Target, the lysozyme inhibitor LprI-like N-terminal domain-containing protein of Paraburkholderia: MRSSALATASNPADVIATRSGLPASEVDAALSHCDANQMSMNLCAWRDQIVAEQKLEQVVKGKAAVSASCKAAIEKRLTAWKTRRDANCKKSASREWGGGSMLPTAVAMCKTAETERMSKAIEASGCRLAWAKR

Starting design, a 79-residue minibinder: DPELEKNKLRFDYFKMKIEAKGLWTKEIKELFKKLKEKLEKGEKKEEIKEMFKELAAIIAKEEPTAEEVIKLLKKVLAA

Predicted structure:
């Protein structure tokens, strides 16, 4: 009988396969050649967003270990921030790329950058709400 | 020509990655324009293909610079 280490975050390629309905082998192939075609560009940008979001989750879990009230406060503010991130990234990407075929890639790259900034802001602060309240 | 269309998309893709790093300058924009013109005339196909591989490597660095990008683009244009 073997005890296995349970992963708390899924492989980003598996997340994409599940959400897109594409076979995992096709996702893996696309992720190996990011600039090969438009689908590969989209999937690689989406993979990067998932990785950034998983990192943010890890950072929040680290802060949440301080107390249950800290965890709840951070999660509530992150929910509001995520809504603003999604709206702002759609707006800015649409302004530059219109409704063209590169729009989804641009949105995913914007979300990645914003998520990385939030992770760094949370890491730099304590459980206080300075990054959320201002 | 399917290869031409792929390379046009690659210019857009790498513009986005350079913009995401905060490195999209007027000089890089002008160099991209000149290189796209060469590509549309059927010139520098192999050099531009290799250029995209080198761009990917530059952008993957921890702290890429606009100067590195400019140097690469000028090298390809002059070759």
């Amino acid at each position: 009988m073997r005890s296995s280490a349970l992963a708390t975050a899924s492989n980003p390629a598996d997340v994409i396969a599940t959400r897109s309905g594409l076979p995992a082998s096709e996702v893996d192939a696309a992720l190996s050649h990011c600039d090969a075609n438009q689908m590969s560009m989209n999937l690689c940008a989406w993979r990067d967003q998932i990785v950034a979001e998983q990192k943010l989750e890890q950072v929040v879990k680290g802060k949440a270990a301080v107390s249950a009230s800290c965890k709840a406060a951070i999660e509530k503010r992150l929910t509001a921030w995520k809504t603003r991130r999604d709206a702002n990234c759609k707006k800015s990407a649409s302004r530059e790329w219109g409704g063209g075929s590169m729009l989804p890639t641009a949105v995913a790259m914007c979300k990645t950058a914003e998520t990385e900034r939030m992770s760094k802001a949370i890491e730099a602060s304590g459980c206080r709400l300075a990054w959320a309240k201002r | 020509d399917p290869e031409l269309e792929k390379n046009k998309l690659r210019f857009d893709y790498f513009k986005m990655k350079i913009e995401a790093k905060g490195l999209w300058t007027k000089e890089i924009k002008e160099l991209f324009k000149k290189l796209k013109e060469k590509l549309e005339k059927g010139e520098k196909k192999e050099e531009i293909k290799e250029m995209f591989k080198e761009l990917a490597a530059i952008i993957a660095k921890e702290e890429p610079t606009a100067e590195e990008v400019i140097k690469l683009l000028k090298k390809v244009l002059a070759a």

The target site combined a largely nonpolar helical surface (Met41, Trp97, Met102, Thr105, Ala106 and Met109) with acidic Glu96 and a loop carrying Asp35. The binder lay against it through its first helix. All structures and binding effects described here were computed, not measured. Each mutant was built from the best binder so far, the incumbent, and compared with it.

The first mutant changed methionine 16 to leucine and lysine 17 to phenylalanine. The methionine had touched target Trp97, Met102, Thr105, Ala106 and Met109, and the lysine target Met109. Our model estimated that the pair diminished binding. No reliable pose emerged, and neither mutation could be blamed individually.

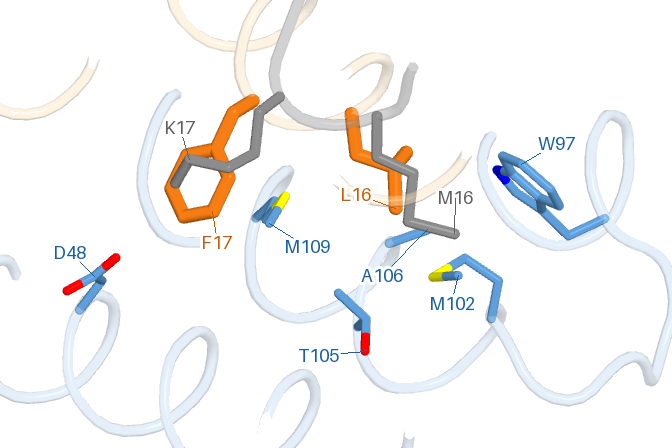
Methionine 16 to leucine and lysine 17 to phenylalanine near target Asp48, Trp97 and Met109, with old side chains gray, new ones orange and target residues blue. Throughout, dashed lines are the polar contacts of just the one model drawn; some don't hold up in repeat predictions, and the text doesn't count them.

Methionine 16 to glutamine altered the same nonpolar contact, this time alone. When it was introduced into the incumbent, predicted binding was greatly weakened. The mutant could not be placed with confidence, but a polar amide probably suited this hydrophobic patch poorly.

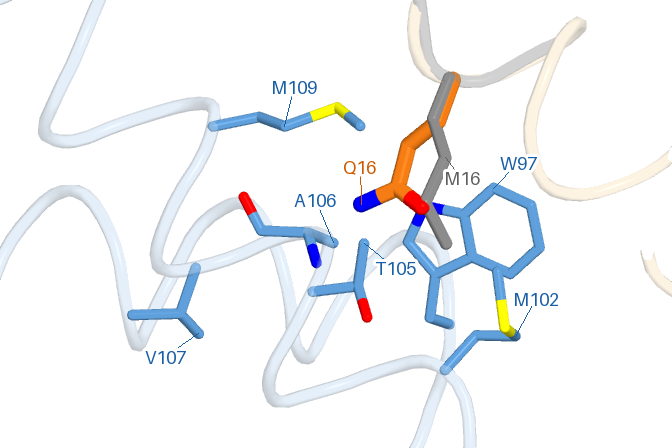
Methionine 16 to glutamine, laid onto the earlier pose, near target Trp97, Met102 and Met109.

Aspartate 12 to tyrosine replaced a residue resting against target Trp97. The computed call was that binding fell sharply. The pose was uncertain, leaving crowding by the larger ring only a possible explanation.

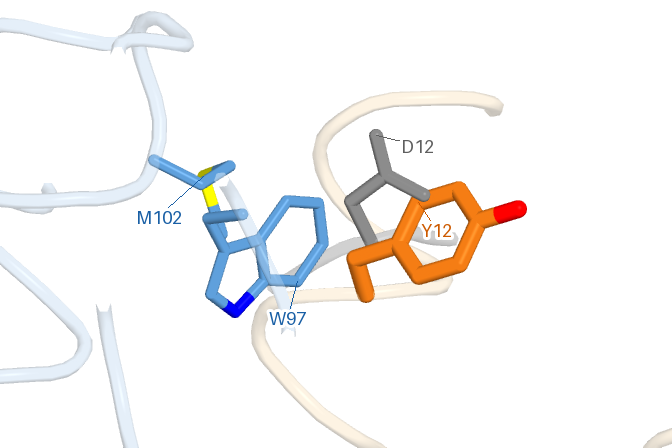
Aspartate 12 to tyrosine, with target Trp97 and Met102.

Phenylalanine 14 to leucine exchanged a ring lying against target Asp35 for a branched aliphatic group. The model estimated that this greatly diminished binding. It gave no dependable pose, though leucine may have reached the loop less well.

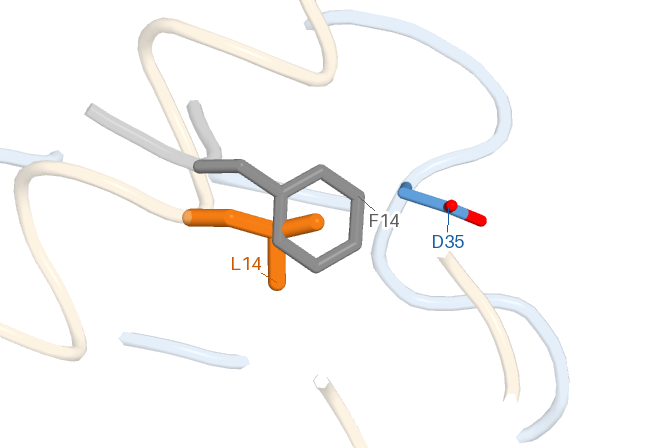
Phenylalanine 14 to leucine, beside target Asp35.

Phenylalanine 14 to tyrosine added a hydroxyl to that same ring beside target Asp35. With this mutation, predicted binding improved, and the mutant became the incumbent. The tyrosine kept the packing and formed a hydrogen bond to Asp35, while binder Leu9 gained contact with target Gln38. Pairing a hydroxyl donor with a carboxylate plausibly explained the gain.

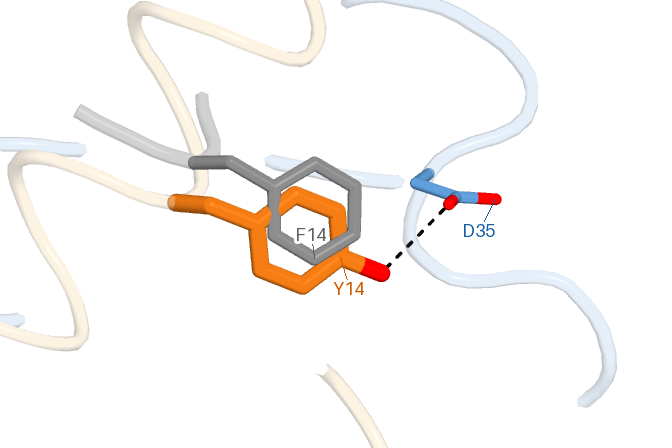
Phenylalanine 14 to tyrosine, beside target Asp35.

Lysine 6 to leucine changed a residue that only grazed target Ala36. The prediction was that binding rose, and this mutation was carried forward too. Leucine settled against Ala36, whose methyl group probably favored a nonpolar neighbor over a flexible, charged one.

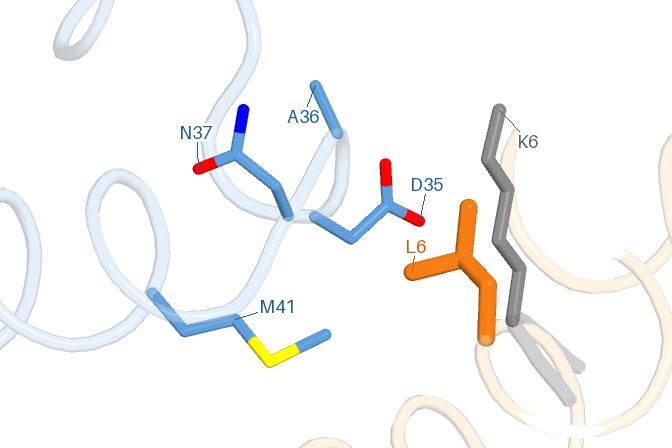
Lysine 6 to leucine, with target Asp35, Ala36, Asn37 and Met41.

Leucine 9 to tyrosine enlarged a side chain touching target Gln38, Met41 and Met102. Our model estimated that binding was essentially unchanged, so the incumbent stayed. Tyrosine met the same partners, suggesting room for a ring but no benefit from it.

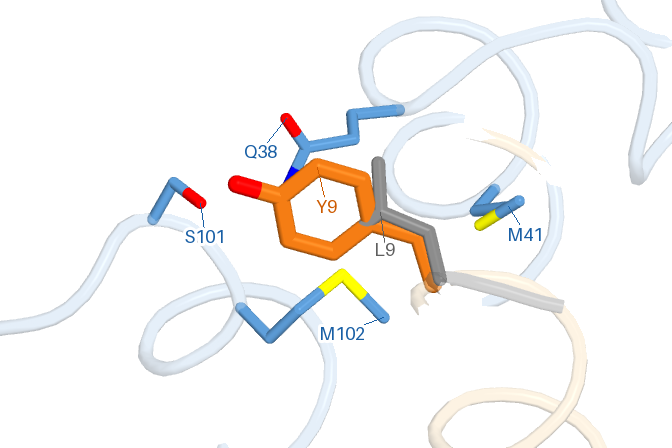
Leucine 9 to tyrosine, among target Gln38, Met41, Ser101 and Met102.

Arginine 10 to valine was paired with aspartate 12 to alanine. The arginine had held target Asp35 through packing, a salt bridge and a hydrogen bond to its backbone, while the binder's aspartate had touched target Trp97. When both mutations were introduced, modelled binding was much weaker. No trustworthy pose resulted. Valine could not form the salt bridge, a plausible cost, but the two effects were not separated.

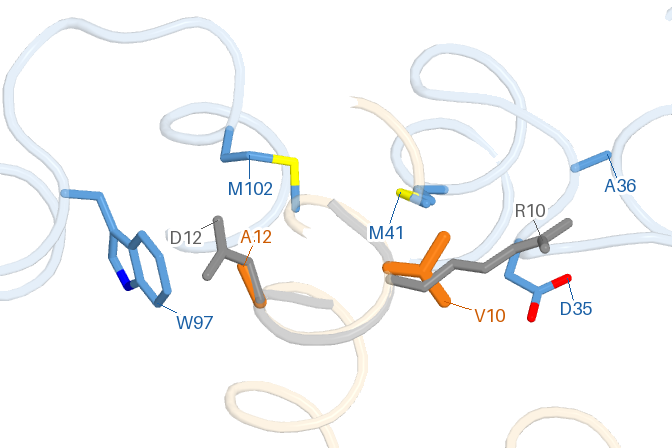
Arginine 10 to valine and aspartate 12 to alanine, laid onto the earlier pose, near target Asp35 and Trp97.

Another mutant combined tyrosine 14 to leucine with glutamate 19 to glutamine. The tyrosine had hydrogen-bonded to target Asp35, and the glutamate had sat near the like charge of target Glu96. The computed call was flat, and neither mutation was kept. Binder Leu14 had no stable target contact, whereas binder Gln19 hydrogen-bonded to Glu96. Since leucine at 14 had fared badly earlier, relief of charge repulsion may have offset a loss, although the glutamine was never tested alone.

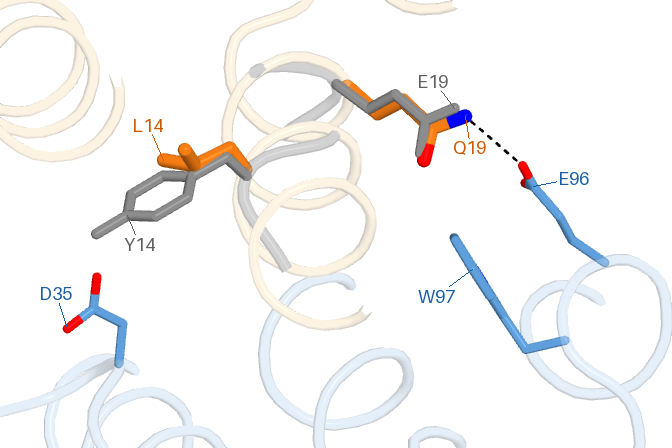
Tyrosine 14 to leucine and glutamate 19 to glutamine, with target Asp35, Glu96 and Trp97.

Tyrosine 13 to isoleucine replaced a ring contacting target Asp35, Met41, Thr105 and Met109. The model estimated that this severely diminished binding. The mutant's placement was unresolved, but the shorter side chain probably could not span both the loop and the helical surface.

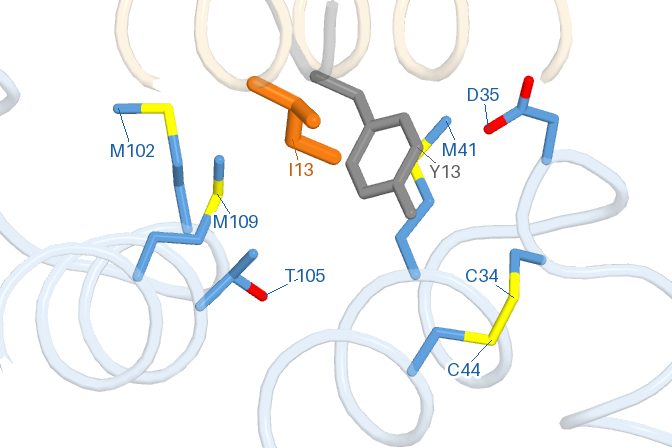
Tyrosine 13 to isoleucine, with target Asp35, Met41, Thr105 and Met109.

Methionine 16 to glutamine was next combined with phenylalanine 52 to asparagine. The methionine had occupied the nonpolar patch, and the phenylalanine, on the binder's third helix, had only brushed target Asp35. With both in the incumbent, predicted binding was greatly weakened. Binder Gln16 hydrogen-bonded to target Trp97 but lost target Met102 and Thr105, and binder Asn52 made no lasting contact. Elsewhere, binder Leu6 left target Ala36, while binder Leu9 and Ala20 reached target Asn37 and Met109, respectively. Given its earlier result alone, the glutamine may have sufficed to cause the drop.

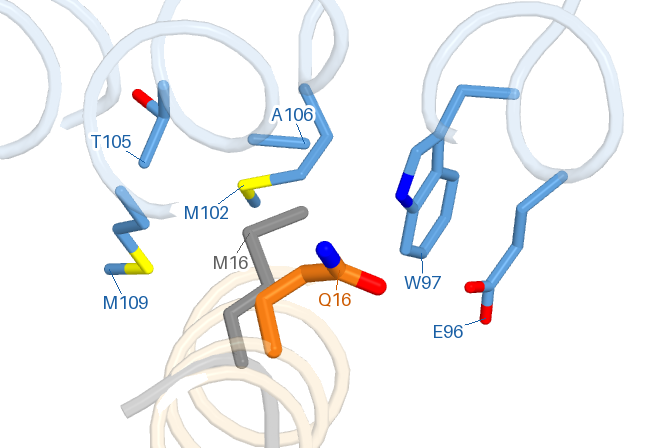
Methionine 16 to glutamine, with target Trp97, Met102, Ala106 and Met109.

Leucine 6 to lysine and aspartate 12 to tyrosine together changed residues touching target Ala36 and Trp97, respectively. The prediction put binding far down. The lysine scarcely reached Ala36, although the tyrosine still lay against Trp97. Binder Leu9, Lys15 and Met16 lost contact with target Gln38, Trp97 and Thr105, respectively. Both substitutes had been disfavored in single comparisons, so both probably contributed.

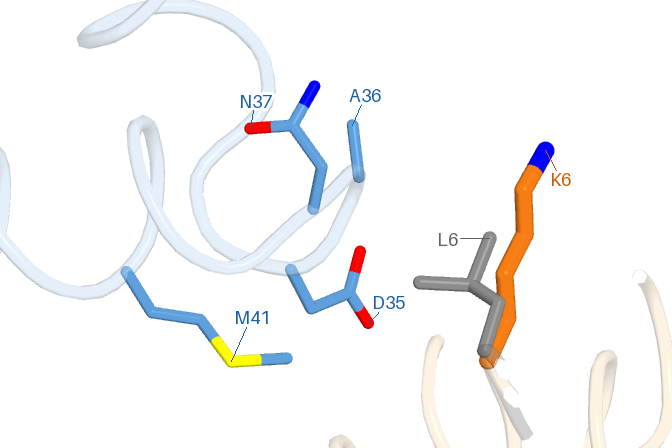
Leucine 6 to lysine, with target Asp35, Ala36, Asn37 and Met41.

Methionine 16 to asparagine put a short amide in the position lying between target Trp97 and Met109. Our model estimated that this greatly diminished binding. Asparagine hydrogen-bonded to the backbone of Met109 but retained none of the packing, and binder Lys15 lost contact with Trp97. As with glutamine, a hydrogen bond apparently could not replace nonpolar burial.

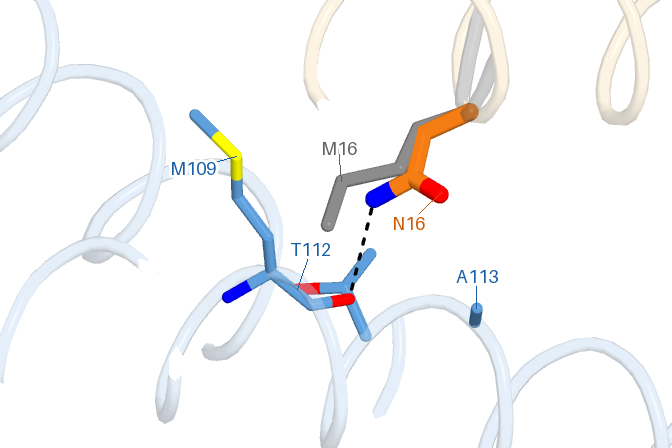
Methionine 16 to asparagine, with the old binder laid onto the new pose, near target Met109, Thr112 and Ala113.

Arginine 10 to asparagine changed the binder's salt-bridge partner for target Asp35. When it was introduced, predicted binding was much weaker. Asparagine preserved the packing and the backbone hydrogen bond but lacked the salt bridge, which pointed to the positive charge as the important feature.

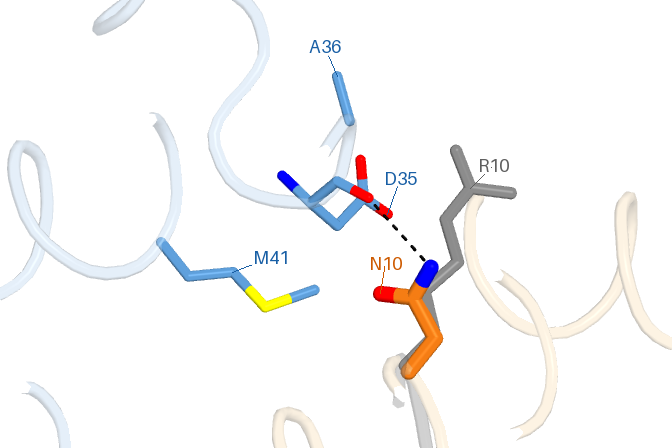
Arginine 10 to asparagine, with target Asp35, Ala36 and Met41.

Lysine 17 to glutamate was tested with alanine 20 to leucine. In the incumbent, the lysine had formed a salt bridge with target Asp48 and leaned on target Met109, while the alanine had skimmed target Met109 and Ala113. The computed call was a steep fall in binding. The pose was unreliable, so repulsion from Asp48 could not be distinguished from crowding by leucine as a possible cause.

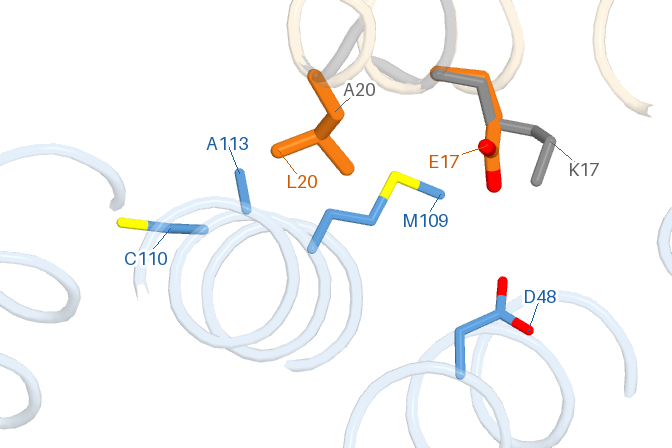
Lysine 17 to glutamate and alanine 20 to leucine, laid onto the earlier pose, near target Asp48, Met109 and Ala113.

Methionine 16 to isoleucine was paired with isoleucine 59 to leucine. The methionine had covered the nonpolar patch, whereas residue 59, on the binder's third helix, had no consistent target contact. The model estimated that the pair boosted binding, and both were kept. Binder Ile16 touched target Trp97, Met102, Ala106 and Met109 but not Thr105, binder Lys15 lost its Trp97 contact, and binder Leu59 stayed off the interface. These contacts did not explain the gain. A less flexible hydrophobic side chain or altered packing within the binder might have helped, but neither mutation was isolated.

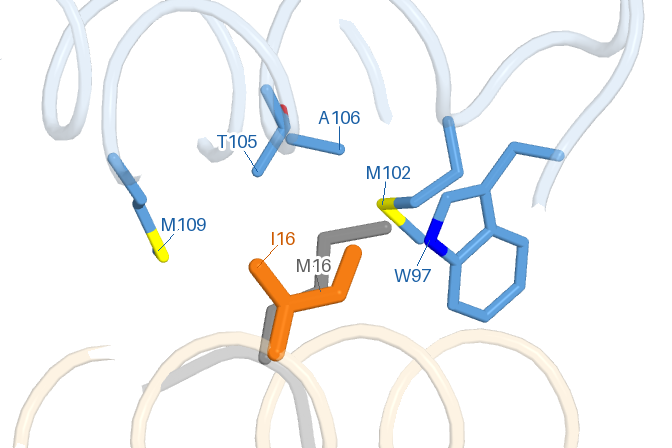
Methionine 16 to isoleucine, with target Trp97, Met102, Thr105, Ala106 and Met109.

This mutant was the best overall and was predicted to bind far better than the start, with a confidently modelled interface. It carried lysine 6 to leucine, phenylalanine 14 to tyrosine, methionine 16 to isoleucine and isoleucine 59 to leucine.

Final design: DPELELNKLRFDYYKIKIEAKGLWTKEIKELFKKLKEKLEKGEKKEEIKEMFKELAAILAKEEPTAEEVIKLLKKVLAA

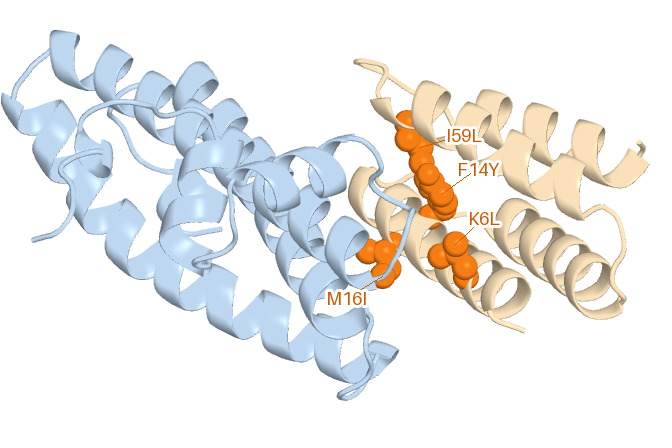
The final complex, with the target pale blue, the binder pale orange and side chains differing from the start as orange spheres.

Overall, the predictions favored a binder whose first helix engaged both the target's Asp35 loop and its methionine-rich surface. At the loop, they favored positively charged arginine at binder position 10, hydrogen-bonding tyrosine at 14 and nonpolar leucine at 6. On the helical surface, they favored the tyrosine ring at binder position 13 and a hydrophobic residue at 16, with isoleucine there doing best in company with leucine at 59. Position 9 accepted leucine or tyrosine. The best binder also retained Asp12 against target Trp97, Lys15 paired with target Glu96, and Lys17 against target Met109, while a neutral residue at 19 remained an unconfirmed option. The predictions argued against polar amides at 16, tyrosine at 12, loss of the charge at 10, aliphatic replacements at 13 or, on its own, leucine at 14, and glutamate at 17 combined with leucine at 20.